The surface of bacterial TsaE, a tRNA threonylcarbamoyladenosine biosynthesis protein, that concerns us here consists of helical residues, neighbouring loops and a small piece of strand. It mixes nonpolar side chains with acidic ones. The binder is a 120-residue nanobody, and each candidate is made from the best design so far, called the parent. All structures are predicted, and every effect on binding is judged from the computed interface rather than measured.

Target sequence: MKGVHTTRSEEETFGLARRLASGFAGDEVVLLTGELGAGKTVFAKGVAAGAGVADTSRVSSPSFTLVNIYEGRHRVFHVDLYRLDRAQDILDLGWEDMIGRGIVLVEWAEKLPFAVEGLAVRIEPAGDDARRITIG

Starting nanobody: QVQLQESGGGLVQPGGSLRLSCTASESISSFFVIGWYRQISGKERELVARIVTGFNYTDYSDSVKGRFTITRDNTKNTVYLQMNSLKRGDTAVYYCNARRIRRSTYDEIWGQGTQVTVSS

Co-folded model of the target and the binder:
Amino acid sequence: MKGVHTTRSEEETFGLARRLASGFAGDEVVLLTGELGAGKTVFAKGVAAGAGVADTSRVSSPSFTLVNIYEGRHRVFHVDLYRLDRAQDILDLGWEDMIGRGIVLVEWAEKLPFAVEGLAVRIEPAGDDARRITIG
Amino acid sequence: QVQLQESGGGLVQPGGSLRLSCTASESISSFFVIGWYRQISGKERELVARIVTGFNYTDYSDSVKGRFTITRDNTKNTVYLQMNSLKRGDTAVYYCNARRIRRSTYDEIWGQGTQVTVSS
Repeated sequence: MKGVHTTRSEEETFGLARRLASGFAGDEVVLLTGELGAGKTVFAKGVAAGAGVADTSRVSSPSFTLVNIYEGRHRVFHVDLYRLDRAQDILDLGWEDMIGRGIVLVEWAEKLPFAVEGLAVRIEPAGDDARRITIG
Repeated sequence: QVQLQESGGGLVQPGGSLRLSCTASESISSFFVIGWYRQISGKERELVARIVTGFNYTDYSDSVKGRFTITRDNTKNTVYLQMNSLKRGDTAVYYCNARRIRRSTYDEIWGQGTQVTVSS
């Protein structure tokens, strides 16, 4: 799945993410980057679906809660760094309770104050409803 | 297995200074954060100072700001805590701590601790 992909709808973006996550072992770290409105939440819904979460309609960006947890074939920790401005708050987010204990999906990963090994996913607008999605 | 070795603790009078060292058995640049915690007798371990190694951010507890300075020397795999204007309330066992995320692995490493005693 590594490479550059073009999707032309939210359904295609969801489907790409679902196919990617269907091959996960269950302990992957996914680092999402992209502008507000680029499709990160749609991609996150697809990852949850591929991880076996049954009802992805409840998947939303956890901007206020910081971390949402979904249960499927694999557990998904959905982390959103959008509202965190201090490195201390990001460092103290409870990484020890998430890393290695499920899929860790990080929105706004460009805000991490340290390097994290994981699967990089960048989502960019490509005109109208199209998105350019770079995996790896 | 990564090891952290502290040194530099001891007995000092109020107002005095000590410098603690923490030497890692491998490169300290592999950790995203490294620093110092302390345990005052009868209390839980608390943050003293830490460095986020990739961005050189430093984080100090309010009780030590202006008196303690954390620095690092990557060539010696060592982090230092310069402790000035020591107070009786700084008496504690000081522990080096480092954290690392590698792929799907979270590592947290603690040293064995070094005693600092501030007493006249």

Residues are numbered sequentially along each chain, without an antibody numbering scheme. The starting nanobody cannot be placed reliably on the target.

## Candidate 1: R99Y

With R99Y in CDR3, predicted affinity is lower, and the starting design remains the parent. The substitution exchanges a flexible, positive side chain for an aromatic one. Neither version adopts a dependable binding mode, so there are no contacts from which to explain the decline.

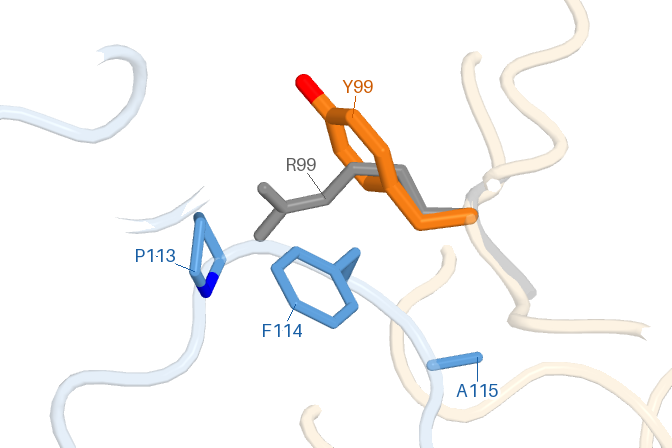
R99Y near target Pro113, Phe114 and Ala115, with the old binder laid onto the new pose, the old side chain in gray, the new in orange and target residues in blue. Here and below, any dashes link polar atoms that lie close in one sampled model; the text counts only contacts that most of the models share.

## Candidate 2: F32M

F32M in CDR1 sends computed binding sharply up, and this candidate becomes the parent. Where the Phe32 design had no reliable placement, Met32 now rests against target Leu91, Trp95 and Phe114. Methionine is nonpolar like phenylalanine, but slimmer and more flexible. It plausibly adapts to this hydrophobic cluster in a way that a rigid ring cannot.

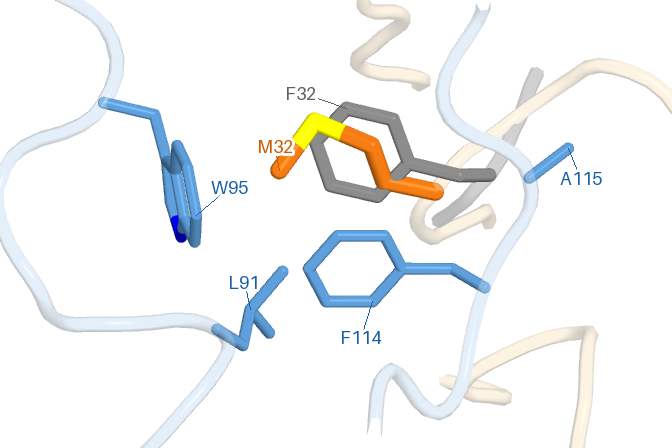
F32M with target Leu91, Trp95, Phe114 and Ala115.

## Candidate 3: Y57L, R103I and S104R

Combining Y57L in CDR2 with R103I and S104R in CDR3 lowers predicted affinity, so none is kept. Binder Tyr57 lies against target Ala87 and Gln88, whereas leucine only grazes Ala87. Binder position 103 retains its packing and hydrogen bond with target Glu117, as suits a bond made through the backbone.

Binder Arg104 replaces serine's hydrogen bond to target Asp27 with a salt bridge, but loses the main-chain hydrogen bond with target Gly100. The new charge pair may not repay that loss, although the three substitutions cannot be judged separately.

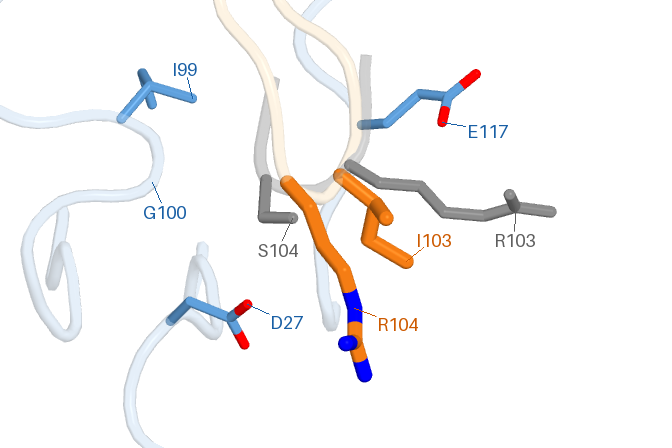
S104R and R103I with target Asp27, Ile99, Gly100 and Glu117.

## Candidate 4: R102K

R102K in CDR3 leaves computed binding about the same, and the parent stays. Arginine and lysine both make only glancing contact with target Glu117. Exchanging one positive side chain for another at so loose a contact probably alters little.

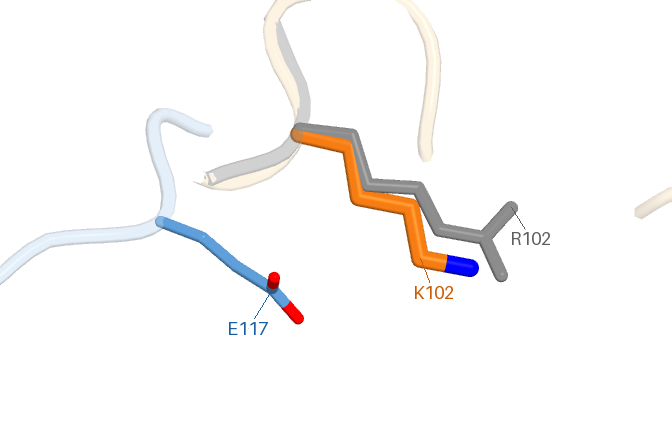
R102K beside target Glu117.

## Candidate 5: Y106K

After Y106K in CDR3, predicted affinity is far lower, and the substitution is discarded. Binder Tyr106 sits against target Trp95, Glu96 and Ile99, but with lysine the nanobody no longer has a trustworthy pose. Although lysine might seem a good partner for Glu96, the result suggests that a broad ring covering the nonpolar neighbours matters more than complementary charge.

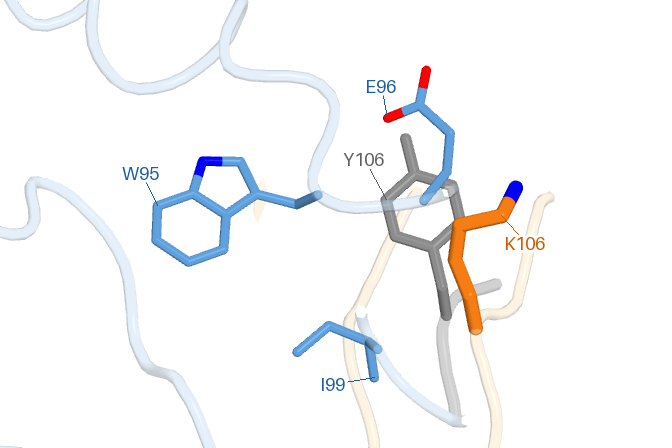
Y106K with target Trp95, Glu96 and Ile99.

## Candidate 6: V52I

V52I in CDR2 raises predicted affinity and is carried forward. Valine contacts only Pro113 and Phe114 in a target loop. Isoleucine keeps both and also reaches the target's helical Ala87, Gln88 and Leu91. Its extra carbon appears to fill space between helix and loop, extending the nonpolar contact around the cluster that binder Met32 already touches.

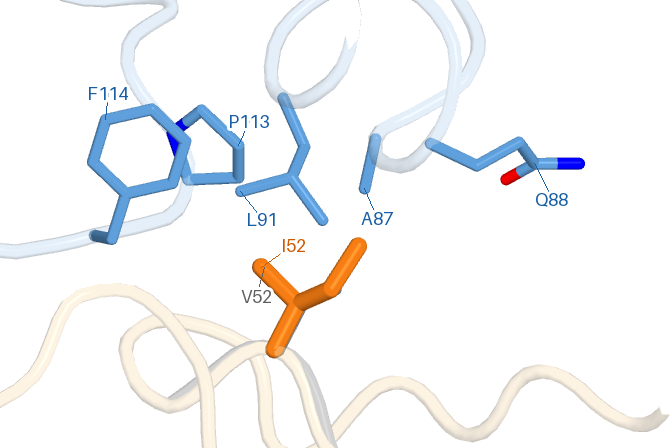
V52I with target Ala87, Gln88, Leu91, Pro113 and Phe114.

## Candidate 7: R50Y

With R50Y in CDR2, predicted affinity is essentially unchanged, so arginine is retained. Both side chains lie against target Leu91, but tyrosine gives up the salt bridge with target Asp92. Contacts from binder Ile52 to target Gln88 and from binder Arg99 to target Leu91 also disappear. These losses do not explain the neutral outcome, though they suggest that the salt bridge is dispensable in this parent.

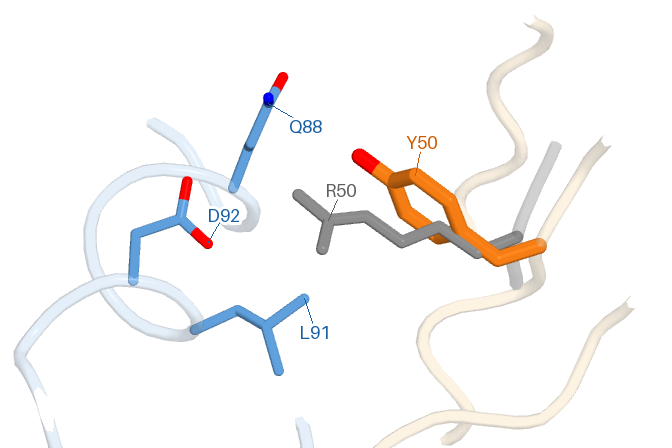
R50Y with target Gln88, Leu91 and Asp92.

## Candidate 8: Y57D

When Y57D is introduced in CDR2, computed binding goes up, giving a new parent. Tyrosine at this stage contacts target Ala87 and Gln88 and forms a hydrogen bond to the latter. Aspartate keeps only the Ala87 contact, so the contacts alone do not account for the gain. A small, charged residue may let the loop settle more favorably, but that is conjecture.

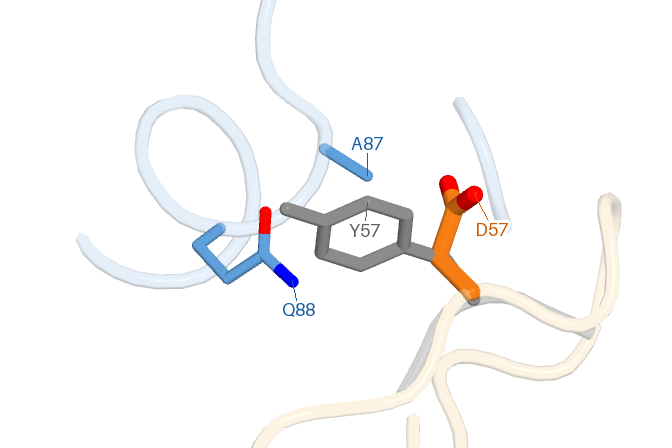
Y57D with target Ala87 and Gln88.

## Candidate 9: F55N, R100Q and Y106F

F55N in CDR2, together with R100Q and Y106F in CDR3, gives higher predicted affinity, and all three pass into the parent. Binder Phe55 rests on target Pro113, while asparagine merely brushes Pro113 and Ala87. Binder position 100 has no consistent target contact before or after. Binder Phe106 covers target Trp95, Glu96 and Ile99 as tyrosine did.

Elsewhere, binder Arg50 gains a hydrogen bond to target Gln88, which hints at a small adjustment of the interface. This comparison cannot assign the benefit to any one substitution.

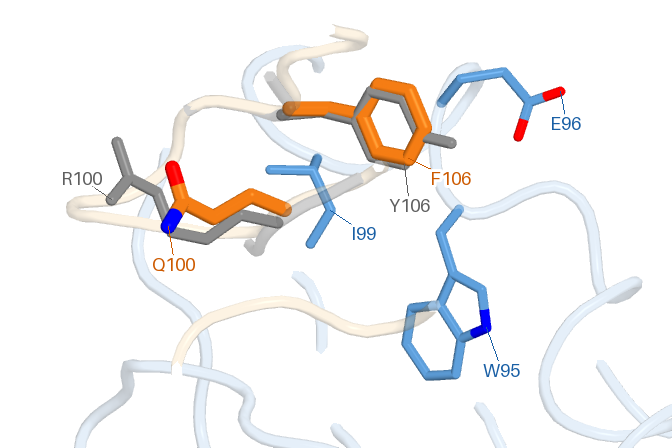
Y106F and R100Q with target Trp95, Glu96 and Ile99.

## Candidate 10: F106Y

The reversion F106Y in CDR3 leaves computed binding about level, and phenylalanine stays. Either ring contacts target Trp95, Glu96 and Ile99, so the hydroxyl seems to matter little. By inference, the preceding gain owes more to F55N, R100Q or their combination.

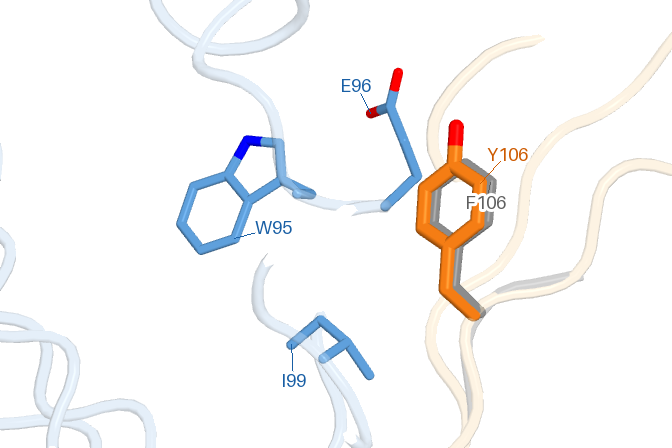
F106Y with target Trp95, Glu96 and Ile99.

## Candidate 11: I101L

With I101L in CDR3, computed binding goes down, and the parent keeps isoleucine. Both isomers contact target Trp95, Ile99 and Val116, but their neighbours fare differently. Binder Arg102 loses its packing against target Glu117, binder Ser104 its main-chain hydrogen bond with target Gly100, and binder Phe106 its contact with target Trp95. Isoleucine branches closer to the backbone than leucine does, and that shape may hold CDR3 where the surrounding residues can engage.

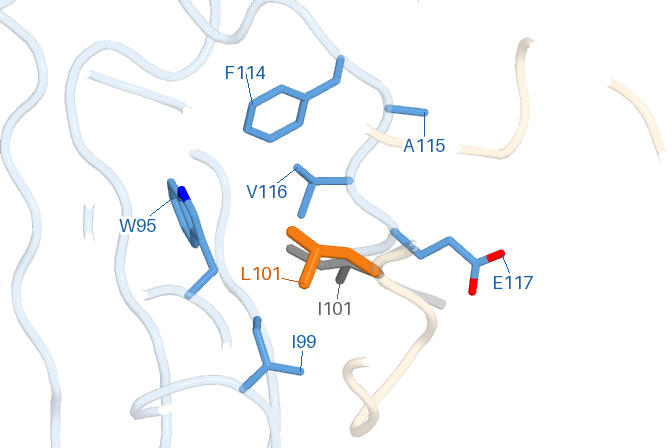
I101L with target Trp95, Ile99, Phe114, Ala115, Val116 and Glu117.

## Candidate 12: F106K

F106K in CDR3 makes predicted affinity much lower and is not adopted. The ring's contacts with target Trp95, Glu96 and Ile99 vanish, and lysine finds no lasting partner. Binder Arg99 gains a salt bridge with target Glu96, and binder Arg103 now touches target Asp27.

However, target Glu117 loses both its packing with binder Arg102 and its hydrogen bond with the Arg103 backbone, while binder Ser104 no longer bonds to the backbone of target Asp27. As with Y106K, removing the ring seems to disturb the interface well beyond one position.

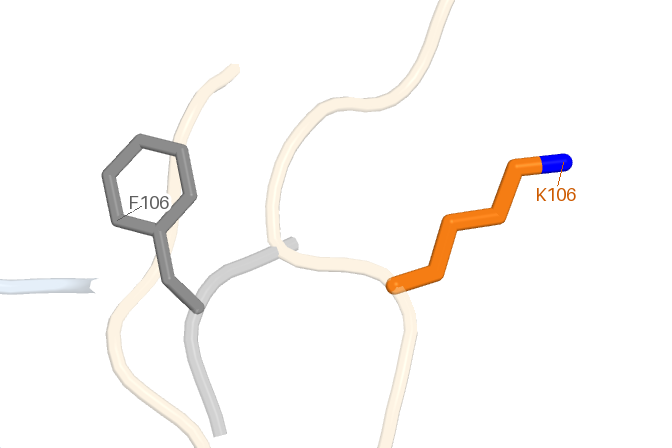
F106K, with the old binder laid onto the new pose and no target residue close enough to be drawn.

## Candidate 13: D59E, R102Q and F106W

D59E in CDR2, combined with R102Q and F106W in CDR3, has little net effect on predicted affinity, and the parent is retained. Either acid at binder position 59 contacts target Gln88. Binder Gln102 only skims target Glu117, where arginine packed and formed a salt bridge. Binder Trp106 maintains the contacts with target Trp95, Glu96 and Ile99. A larger ring therefore seems acceptable, although opposing effects among the substitutions could be cancelling.

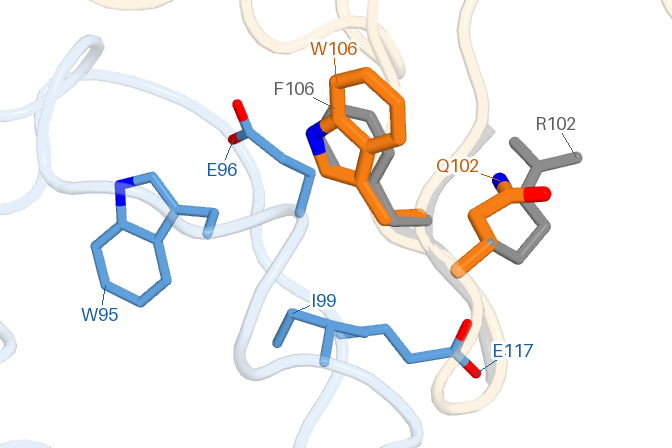
F106W and R102Q with target Trp95, Glu96, Ile99 and Glu117.

## Candidate 14: N55S

Following N55S in CDR2, computed binding holds roughly steady, so asparagine remains. Binder Asn55 lightly touches target Ala87 and Pro113, whereas serine settles against Pro113 and forms a main-chain hydrogen bond with it. The closer contact brings no clear benefit, perhaps because an interfacial hydrogen bond largely replaces one made with water.

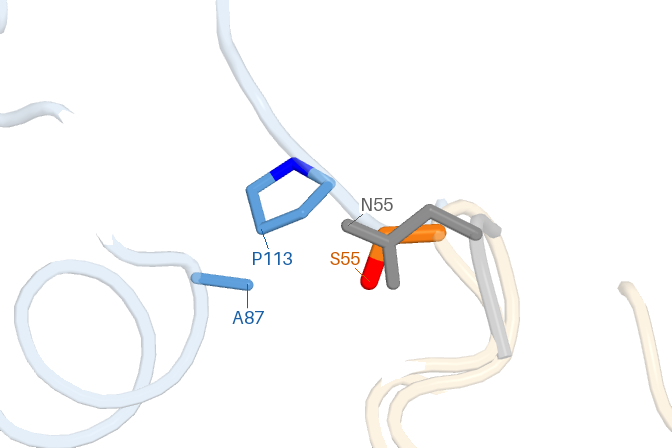
N55S with target Ala87 and Pro113.

## Candidate 15: R102K

R102K in CDR3, now made in a different parent, again leaves predicted affinity about the same and is not kept. This time arginine packs against target Glu117 and forms a salt bridge with it, while lysine scarcely reaches it. Together with the candidate containing R102Q, this suggests that the charge pair contributes little.

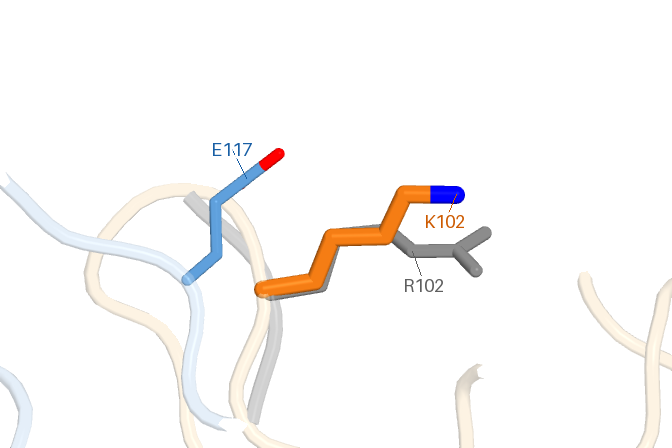
R102K beside target Glu117.

## The resulting design

The best design is candidate 9, which carries F32M, V52I, F55N, Y57D, R100Q and Y106F. Its predicted affinity is far higher than that of the starting nanobody, and its interface is modelled with confidence.

Final nanobody: QVQLQESGGGLVQPGGSLRLSCTASESISSFMVIGWYRQISGKERELVARIITGNNDTDYSDSVKGRFTITRDNTKNTVYLQMNSLKRGDTAVYYCNARQIRRSTFDEIWGQGTQVTVSS

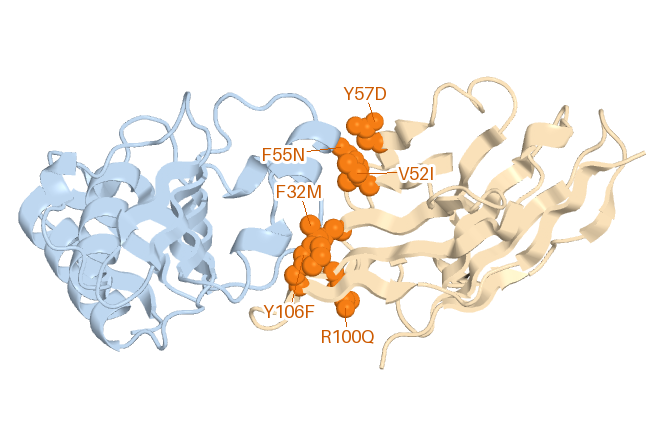
The whole final complex, with the target in pale blue, the binder in pale orange and the side chains that differ from the start as orange spheres.

## What the predictions favor

The predictions favor well-fitted nonpolar side chains over target Leu91, Trp95, Ile99 and Phe114. On the binder, this means flexible methionine at 32, isoleucine at 52 to span helix and loop, isoleucine at 101, and an aromatic ring at 106. Phenylalanine and tyrosine serve about equally there, and tryptophan appears tolerable.

Around this core, the modelled interface uses hydrogen bonds involving the backbone: binder Gly54 with target Pro113, binder Arg103 with target Glu117, and binder Ser104 with target Asp27 and Gly100. Aspartate is preferred to tyrosine at binder position 57, for reasons the contacts leave open. Binder positions 50, 55 and 102 accept some variation, and the salt bridges from 50 and 102 seem optional.

The choices to avoid in the binder are lysine at 106 and phenylalanine at 32, followed by leucine at 101 and the combination of Y57L, R103I and S104R. R99Y is also unfavorable, at least in the starting design. Despite the acidic residues on this surface, computed binding appears to depend more on nonpolar fit than on added positive charge.